# A nanobody against a DUF2007 protein, change by change

The starting design was a 125-residue nanobody, modelled against a DUF2007 domain-containing protein from Desulfurococcales.

Target sequence: MIGRITGSTITLQEAMNYWDLRSVLEVLNPLLVEHGYEPVFFFEGTPVLGQGGFSVIIKLSKELAPSDRRLVKRILEANGFKVVEEDQR

Starting nanobody: EVQLVESGGGLVQPGGSLRLSCAASGVTSSTYIMGWFRQAPGKGREFVATHYVRGSTGRTNYADSVKGRFTISRDNAGNSVYLQMNSLRAEDTAVYYCLFNEFPGGLFSFDNDYWGQGTQVTVSS

Modelled complex:
């Protein structure tokens, strides 16, 4: 499973099991809401066995602060995601 | 409003079988997930099986701990899902919950996230 963090977007990809996405969203959502990020979740899945997986795009109202970004990364890693950060200056 | 009605739990001996049922009413989207998860005393919720539906097609997924023993199925005439549990073991003892989520316009929301009340499964000699 891959987690991509790009400014105000978190993309969770290649989950072969819906519950792996659902479980991490249960942890992320209250954190993001409490810290004022107003997350919106876009879900995508394929019904065809052996083609892709489930994914969620998390759109935030603002960029993750450095401390929040580190926390999100730790949560994703603890939940089996390989984190890719595409932060630019 | 989606409503979930669960049934089929009970007490069974090791090696026995049970069939759980979950009927959803009020479903309005053609894209959704139904499934089962469980929670044993003192443990977190554990994924058991899911059935993802998109129109007339679907995909199933199982937890490794139940593969080959549990089978998820659905009633094509309605929005019902079943969990056939065979070769039951003591470690299968838990409250089993039905889960239902709809994705209107591709949007995930916890407000479209429905849980059953749970049904107790006890595997004991």
């Amino acid at each position: 499973m891959i987690g991509r963090i790009t400014g105000s977007t978190i993309t969770l990809q290649e989950a072969m099991n819906y519950w792996d996405l659902r479980s991490v969203l249960e942890v992320l959502n209250p954190l993001l809401v409490e810290h004022g990020y107003e997350p919106v979740f876009f879900f995508e899945g394929t019904p065809v066995l052996g083609q892709g997986g489930f994914s969620v795009i998390i759109k935030l109202s603002k960029e993750l602060a450095p401390s929040d970004r580190r926390l999100v990364k730790r949560i994703l890693e603890a939940n089996g995601f390989k984190v890719v950060e595409e932060d630019q200056r | 409003e989606v409503q979930l009605v669960e049934s089929g739990g009970g007490l069974v001996q090791p090696g026995g079988s049970l069939r759980l049922s979950c009927a959803a009413s009020g479903v309005t989207s053609s894209t959704y997930i139904m499934g089962w998860f469980r929670q044993a005393p003192g443990k977190g919720r554990e994924f058991v099986a899911t059935h993802y539906v998109r129109g007339s097609t679907g995909r199933t997924n199982y937890a490794d701990s139940v593969k080959g023993r549990f089978t998820i199925s659905r009633d094509n005439a309605g929005n019902s899902v079943y969990l056939q549990m065979n070769s039951l073991r003591a470690e299968d003892t838990a409250v089993y919950y039905c889960l239902f989520n709809e994705f209107p316009g591709g949007l995930f929301s916890f407000d479209n996230d429905y849980w059953g009340q749970g049904t107790q499964v006890t595997v004991s000699s």

All structures and binding outcomes here were computed, not measured. Residues are numbered sequentially along each chain, without an antibody scheme.

The binder's CDR3 loop lay along a target strand, with G106 and F108 making backbone hydrogen bonds to target F43 and F41, respectively. It also covered the target's helical face from Y18 to N29. CDR2 met the target loop at G45 to P47, I33 of CDR1 touched target Y18 and F43, and framework residues F47 and W115 rested against target W19. Each variant was built on the incumbent, the best design so far, and compared with it.

## 1. L107->G and D113->Y

Together, L107->G and D113->Y appeared to compromise predicted binding. The leucine had touched target F42, and the aspartate had formed a salt bridge with target R22. Losing either the packing or the charge could have been responsible, but the variant could not be placed reliably.

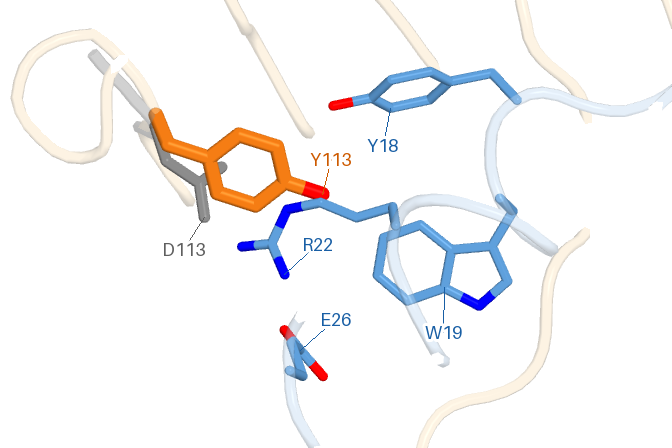
D113->Y, overlaid on the earlier pose, with the old side chain gray, the new one orange, and target Y18, W19, R22 and E26 blue. The close-ups each come from a single predicted structure, whose polar contacts are dashed; the description keeps to bonds found in a majority of the models.

## 2. F108->V

Where F108->V was made, predicted affinity slipped. The phenylalanine had nestled among target Y18, R22, L25 and F41, bridging helix and strand. No dependable pose emerged, but valine was probably too short to fill that space.

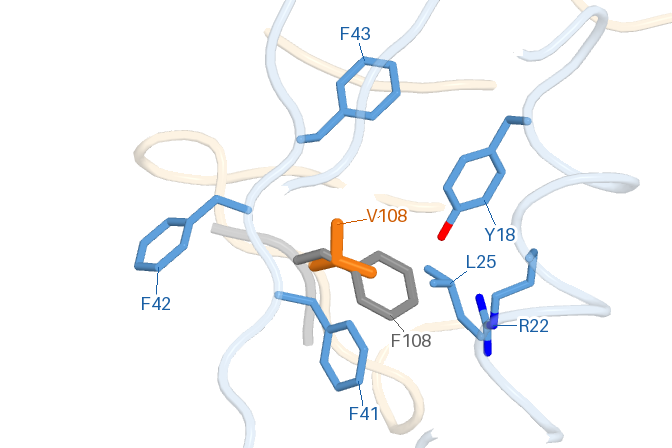
F108->V among target Y18, R22, L25 and F41.

## 3. R54->Y

With R54->Y, the modelled binder held the target less firmly. Arginine had hydrogen-bonded to the backbone of target G45 and leaned on P47. A rigid ring may have followed this loop less readily than a flexible, charged chain, although its placement was uncertain.

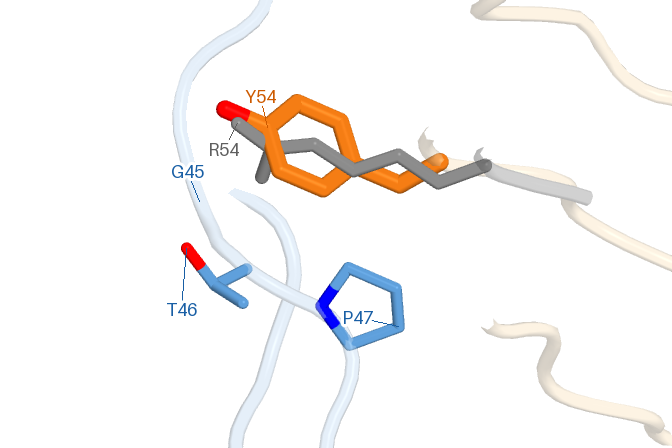
R54->Y beside target G45, T46 and P47.

## 4. Y52->M and F108->G

The variant with Y52->M and F108->G had lower computed affinity than the incumbent. Binder Y52 had contacted target F43, G45, T46, P47 and F54, with a hydrogen bond to the G45 backbone. Methionine lacked its ring and hydroxyl, while glycine removed the side chain bridging helix and strand. The pose was unresolved, and the two effects could not be separated.

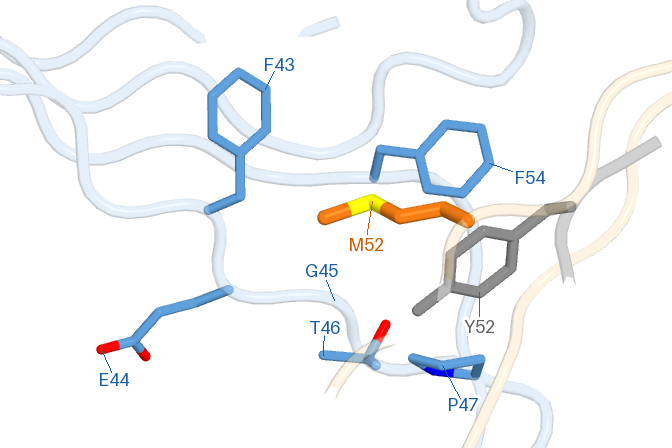
Y52->M near target F43, G45, P47 and F54.

## 5. F110->S

F110->S was predicted to be detrimental to binding. The ring had lain along the target helix, across R22, L25, E26 and N29. Even polar residues offer carbon surfaces for packing, which serine presumably could not cover. Its own contacts remained unclear.

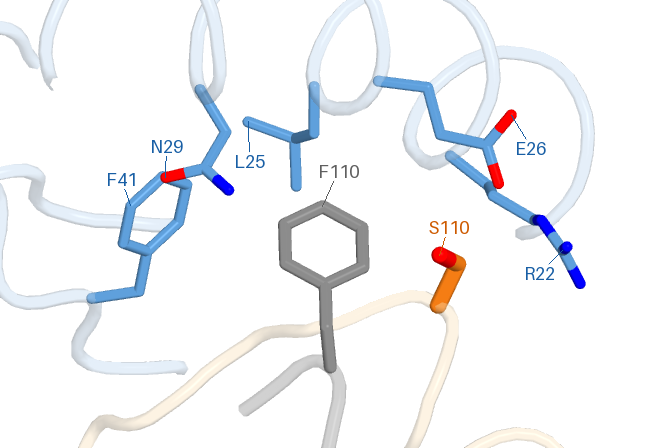
F110->S beside target R22, L25, E26 and N29.

## 6. Y52->A

In the predictions, Y52->A appeared to weaken binding. The variant had no well-defined pose, but a methyl group was unlikely to replace tyrosine's reach across target F43, F54 and the intervening loop.

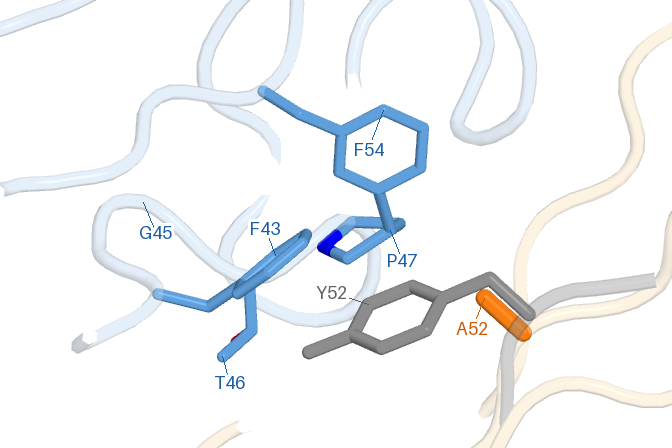
Y52->A facing target F43, G45, P47 and F54.

## 7. F103->Y and L107->Y

When F103->Y and L107->Y were combined, expected affinity fell. Binder F103 had sat against target Y18 and F43, and binder L107 against target F42. Hydroxyl groups or added bulk may have disturbed these largely nonpolar contacts, though no trustworthy structure showed how.

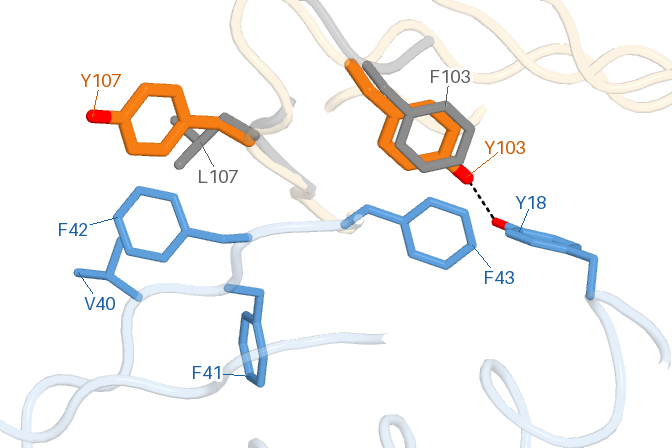
F103->Y and L107->Y near target Y18, F42 and F43.

## 8. Y52->W and G58->M

With Y52->W and G58->M, the binder's predicted grip loosened. Tryptophan may have been too large for tyrosine's place against the target loop. Binder G58 had only grazed target P47, but replacing it could have restricted the CDR2 backbone. An uncertain pose left both explanations open.

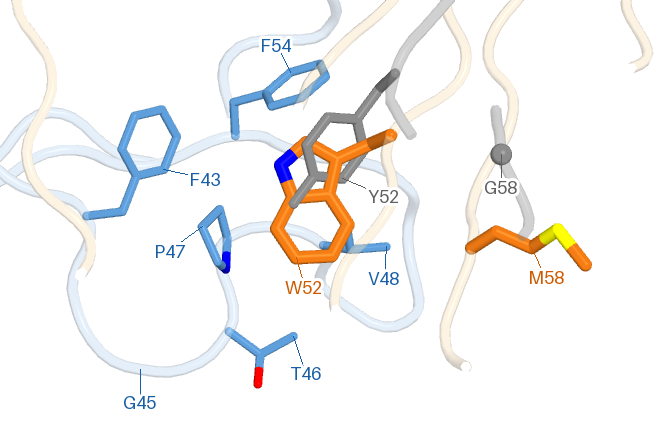
Y52->W and G58->M around target F43, G45, P47 and F54.

## 9. L107->F

The L107->F variant's computed affinity was lower than the incumbent's. Leucine had rested on target F42, and the new ring could not be located with confidence. Since both side chains are hydrophobic, shape or size probably mattered.

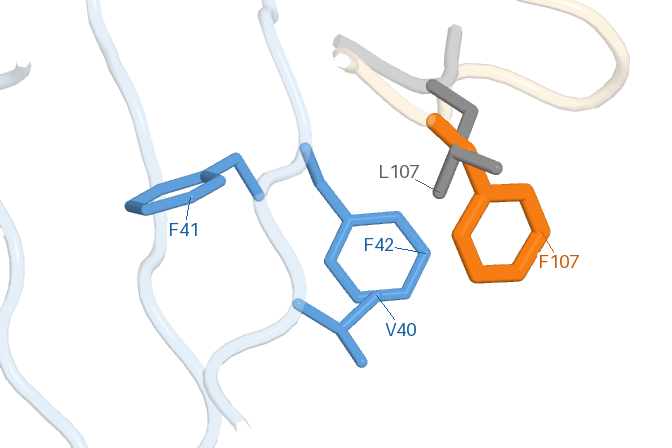
L107->F beside target V40, F41 and F42.

## 10. F108->Y

Applied to this binder, F108->Y was predicted to harm binding. Its only addition was a hydroxyl, which may have been crowded or left without a partner near target L25 and F41. The modelled arrangement was too doubtful to tell.

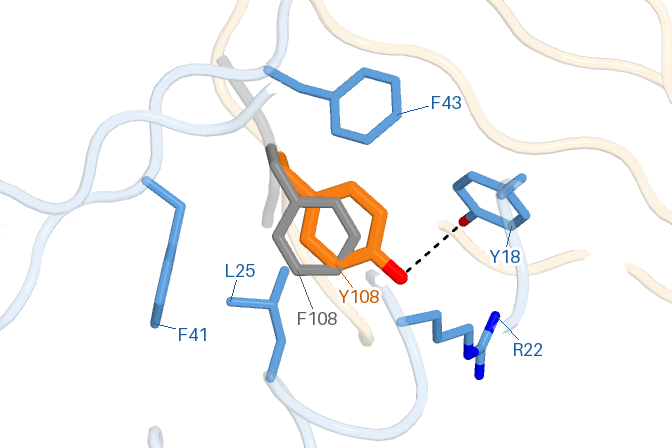
F108->Y among target Y18, R22, L25 and F41.

## 11. F103->L

By computation, F103->L appeared to be about neutral. Leucine kept the contact with target F43 but lost Y18. Binder F108 gained target F43, while binder Y52 lost both F43 and its hydrogen bond to G45. Binder R59 moved from target F54 to G53. Gains and losses perhaps cancelled, and the starting design remained the incumbent.

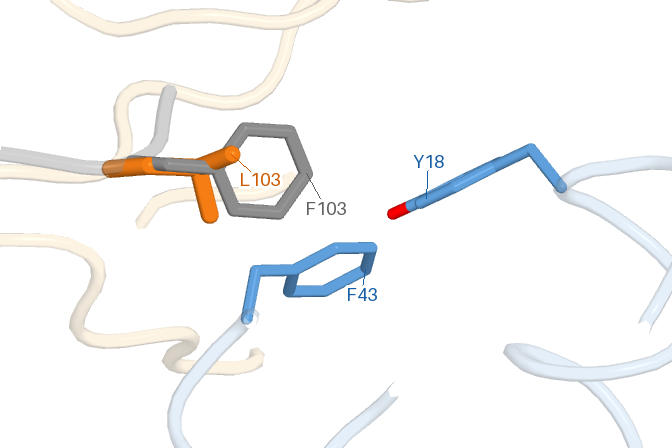
F103->L with target Y18 and F43.

## 12. N101->Q

Where N101->Q was made, predicted affinity climbed. Asparagine had touched and hydrogen-bonded to target Y18, whereas glutamine bonded to target R22 in this model. The extra methylene plausibly gave the same amide a more useful reach. This variant became the incumbent.

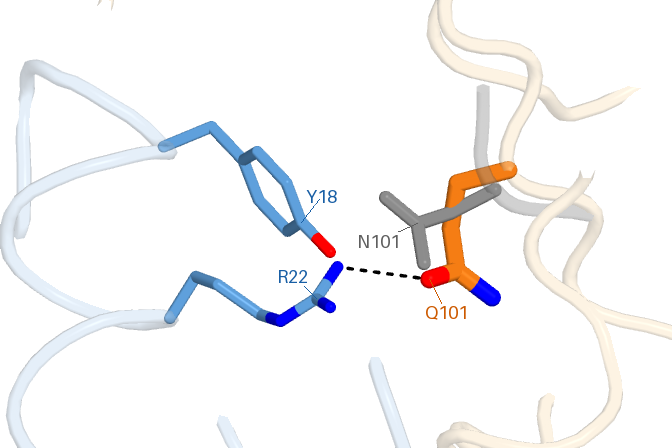
N101->Q with target Y18 and R22.

## 13. G106->K

With G106->K, the modelled binder held the target far less firmly. Glycine had paired backbone to backbone with target F43. Lysine yielded no credible pose, possibly because that pairing needed glycine's small size or its unusual backbone angles.

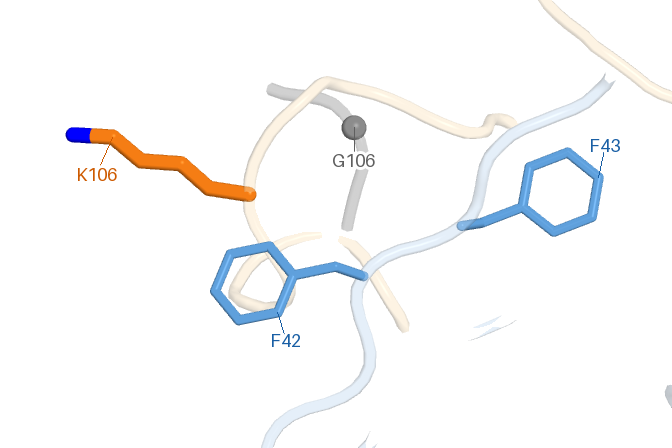
G106->K, overlaid on the earlier pose, beside target F42 and F43.

## 14. L107->Y

On its own, L107->Y gave far lower predicted affinity than the incumbent's. What replaced leucine's contact with target F42 could not be determined. Together with L107->F, the result suggested that aromatic rings fitted poorly here.

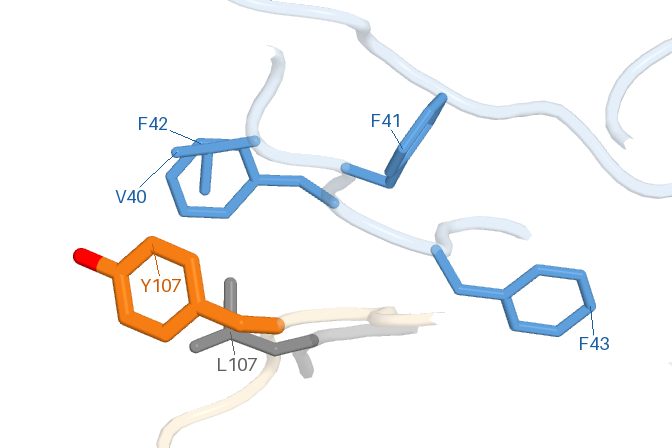
L107->Y along target V40 to F43.

## 15. D113->E

D113->E was predicted to be highly beneficial for binding. The salt bridge to target R22 persisted, binder Q101 lost its bond to that arginine, and binder F108 traded target R22 for Y18. The longer acid may have met R22 at a better angle, although the contacts alone did not explain so large a gain. The change joined N101->Q in the incumbent.

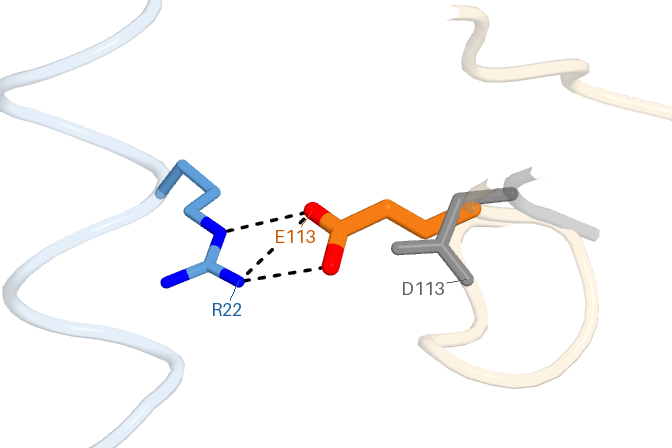
D113->E with target R22.

## 16. Y52->S and R59->Y

Y52->S with R59->Y appeared to compromise computed binding. In the incumbent, Y52 touched target F43, G45 and F54, of which serine kept only F54. Binder position 59 exchanged target G53 for T46 and F54, and binder R54 lost a salt bridge it had acquired with target E44. The new packing seemingly did not repay these losses.

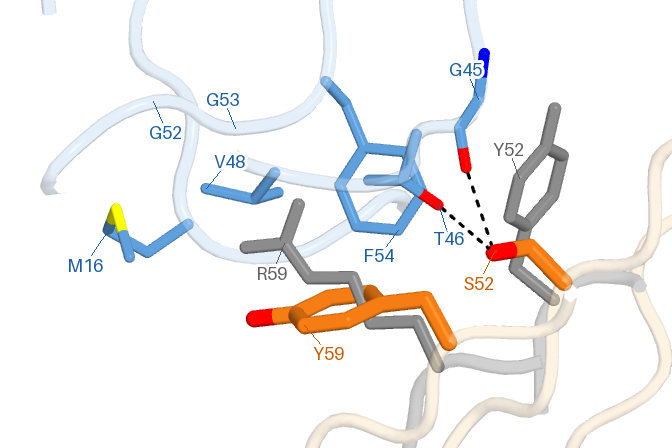
Y52->S and R59->Y near target G45, T46, G53 and F54.

## 17. T57->S and N112->D

When T57->S and N112->D were made together, expected affinity rose. Neither position touched the target consistently, in the incumbent or the variant, though binder F108 shifted from target Y18 back to R22. The contacts offered no clear explanation, and neither change could be credited alone. Both were carried forward.

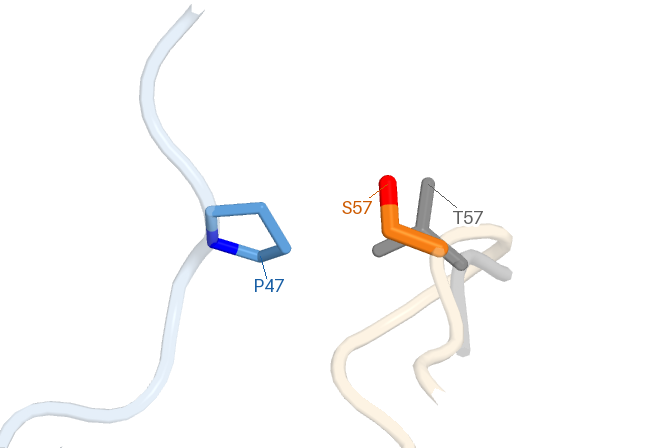
T57->S near target P47.

## 18. F103->A

With F103->A, the binder was predicted to hold the target much less firmly. The ring had covered target Y18 and F43, and no reliable pose formed without it. Since leucine had been tolerated earlier, this position probably needed hydrophobic bulk more than aromaticity.

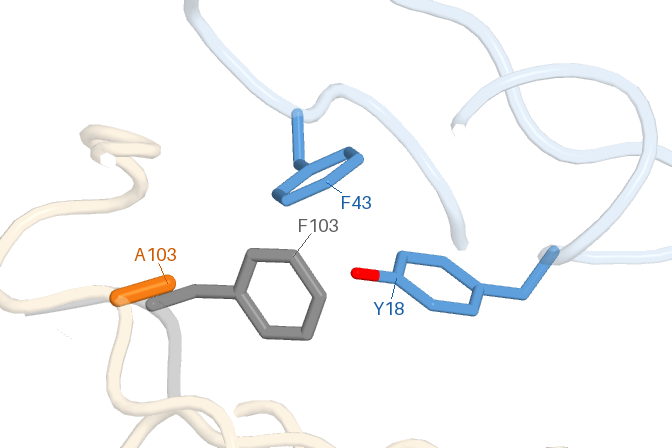
F103->A with target Y18 and F43.

## The resulting design and what the target wants

The best design was variant 17, carrying T57->S, N101->Q, N112->D and D113->E. Its predicted binding was far better than the starting design's, and its interface was modelled with confidence.

Final nanobody: EVQLVESGGGLVQPGGSLRLSCAASGVTSSTYIMGWFRQAPGKGREFVATHYVRGSSGRTNYADSVKGRFTISRDNAGNSVYLQMNSLRAEDTAVYYCLFQEFPGGLFSFDDEYWGQGTQVTVSS

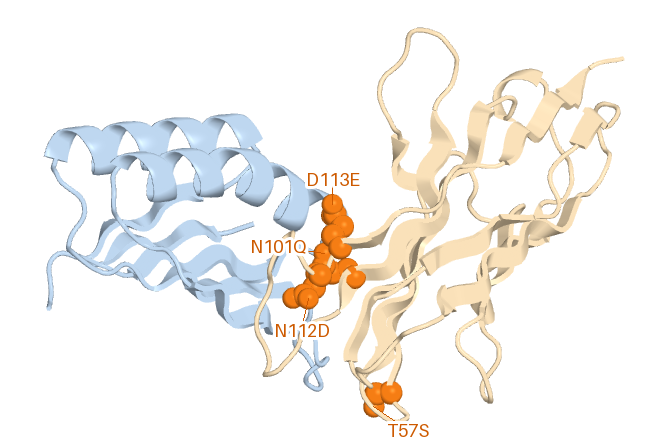
The final complex, with the target pale blue, the binder pale orange and the changed side chains as orange spheres.

The predictions favored a closely fitted CDR3: glycine at 106 for backbone pairing with target F43, leucine at 107 against target F42, phenylalanines at 108 and 110 along the helix, and phenylalanine or leucine at 103. They preferred glutamate at 113 opposite target R22, and glutamine at 101, which bonded to target Y18 in the final model. In CDR2 they favored keeping Y52 and R54 against the target loop, while binder S57 and D112 were supported only as a pair.

The changes to avoid, by these predictions, were small side chains at binder positions 52, 103, 108 and 110, rings at 107, tyrosine at 54 or 108, and lysine at 106. Both gains traceable to a single change came from keeping a polar group and extending its reach by one carbon.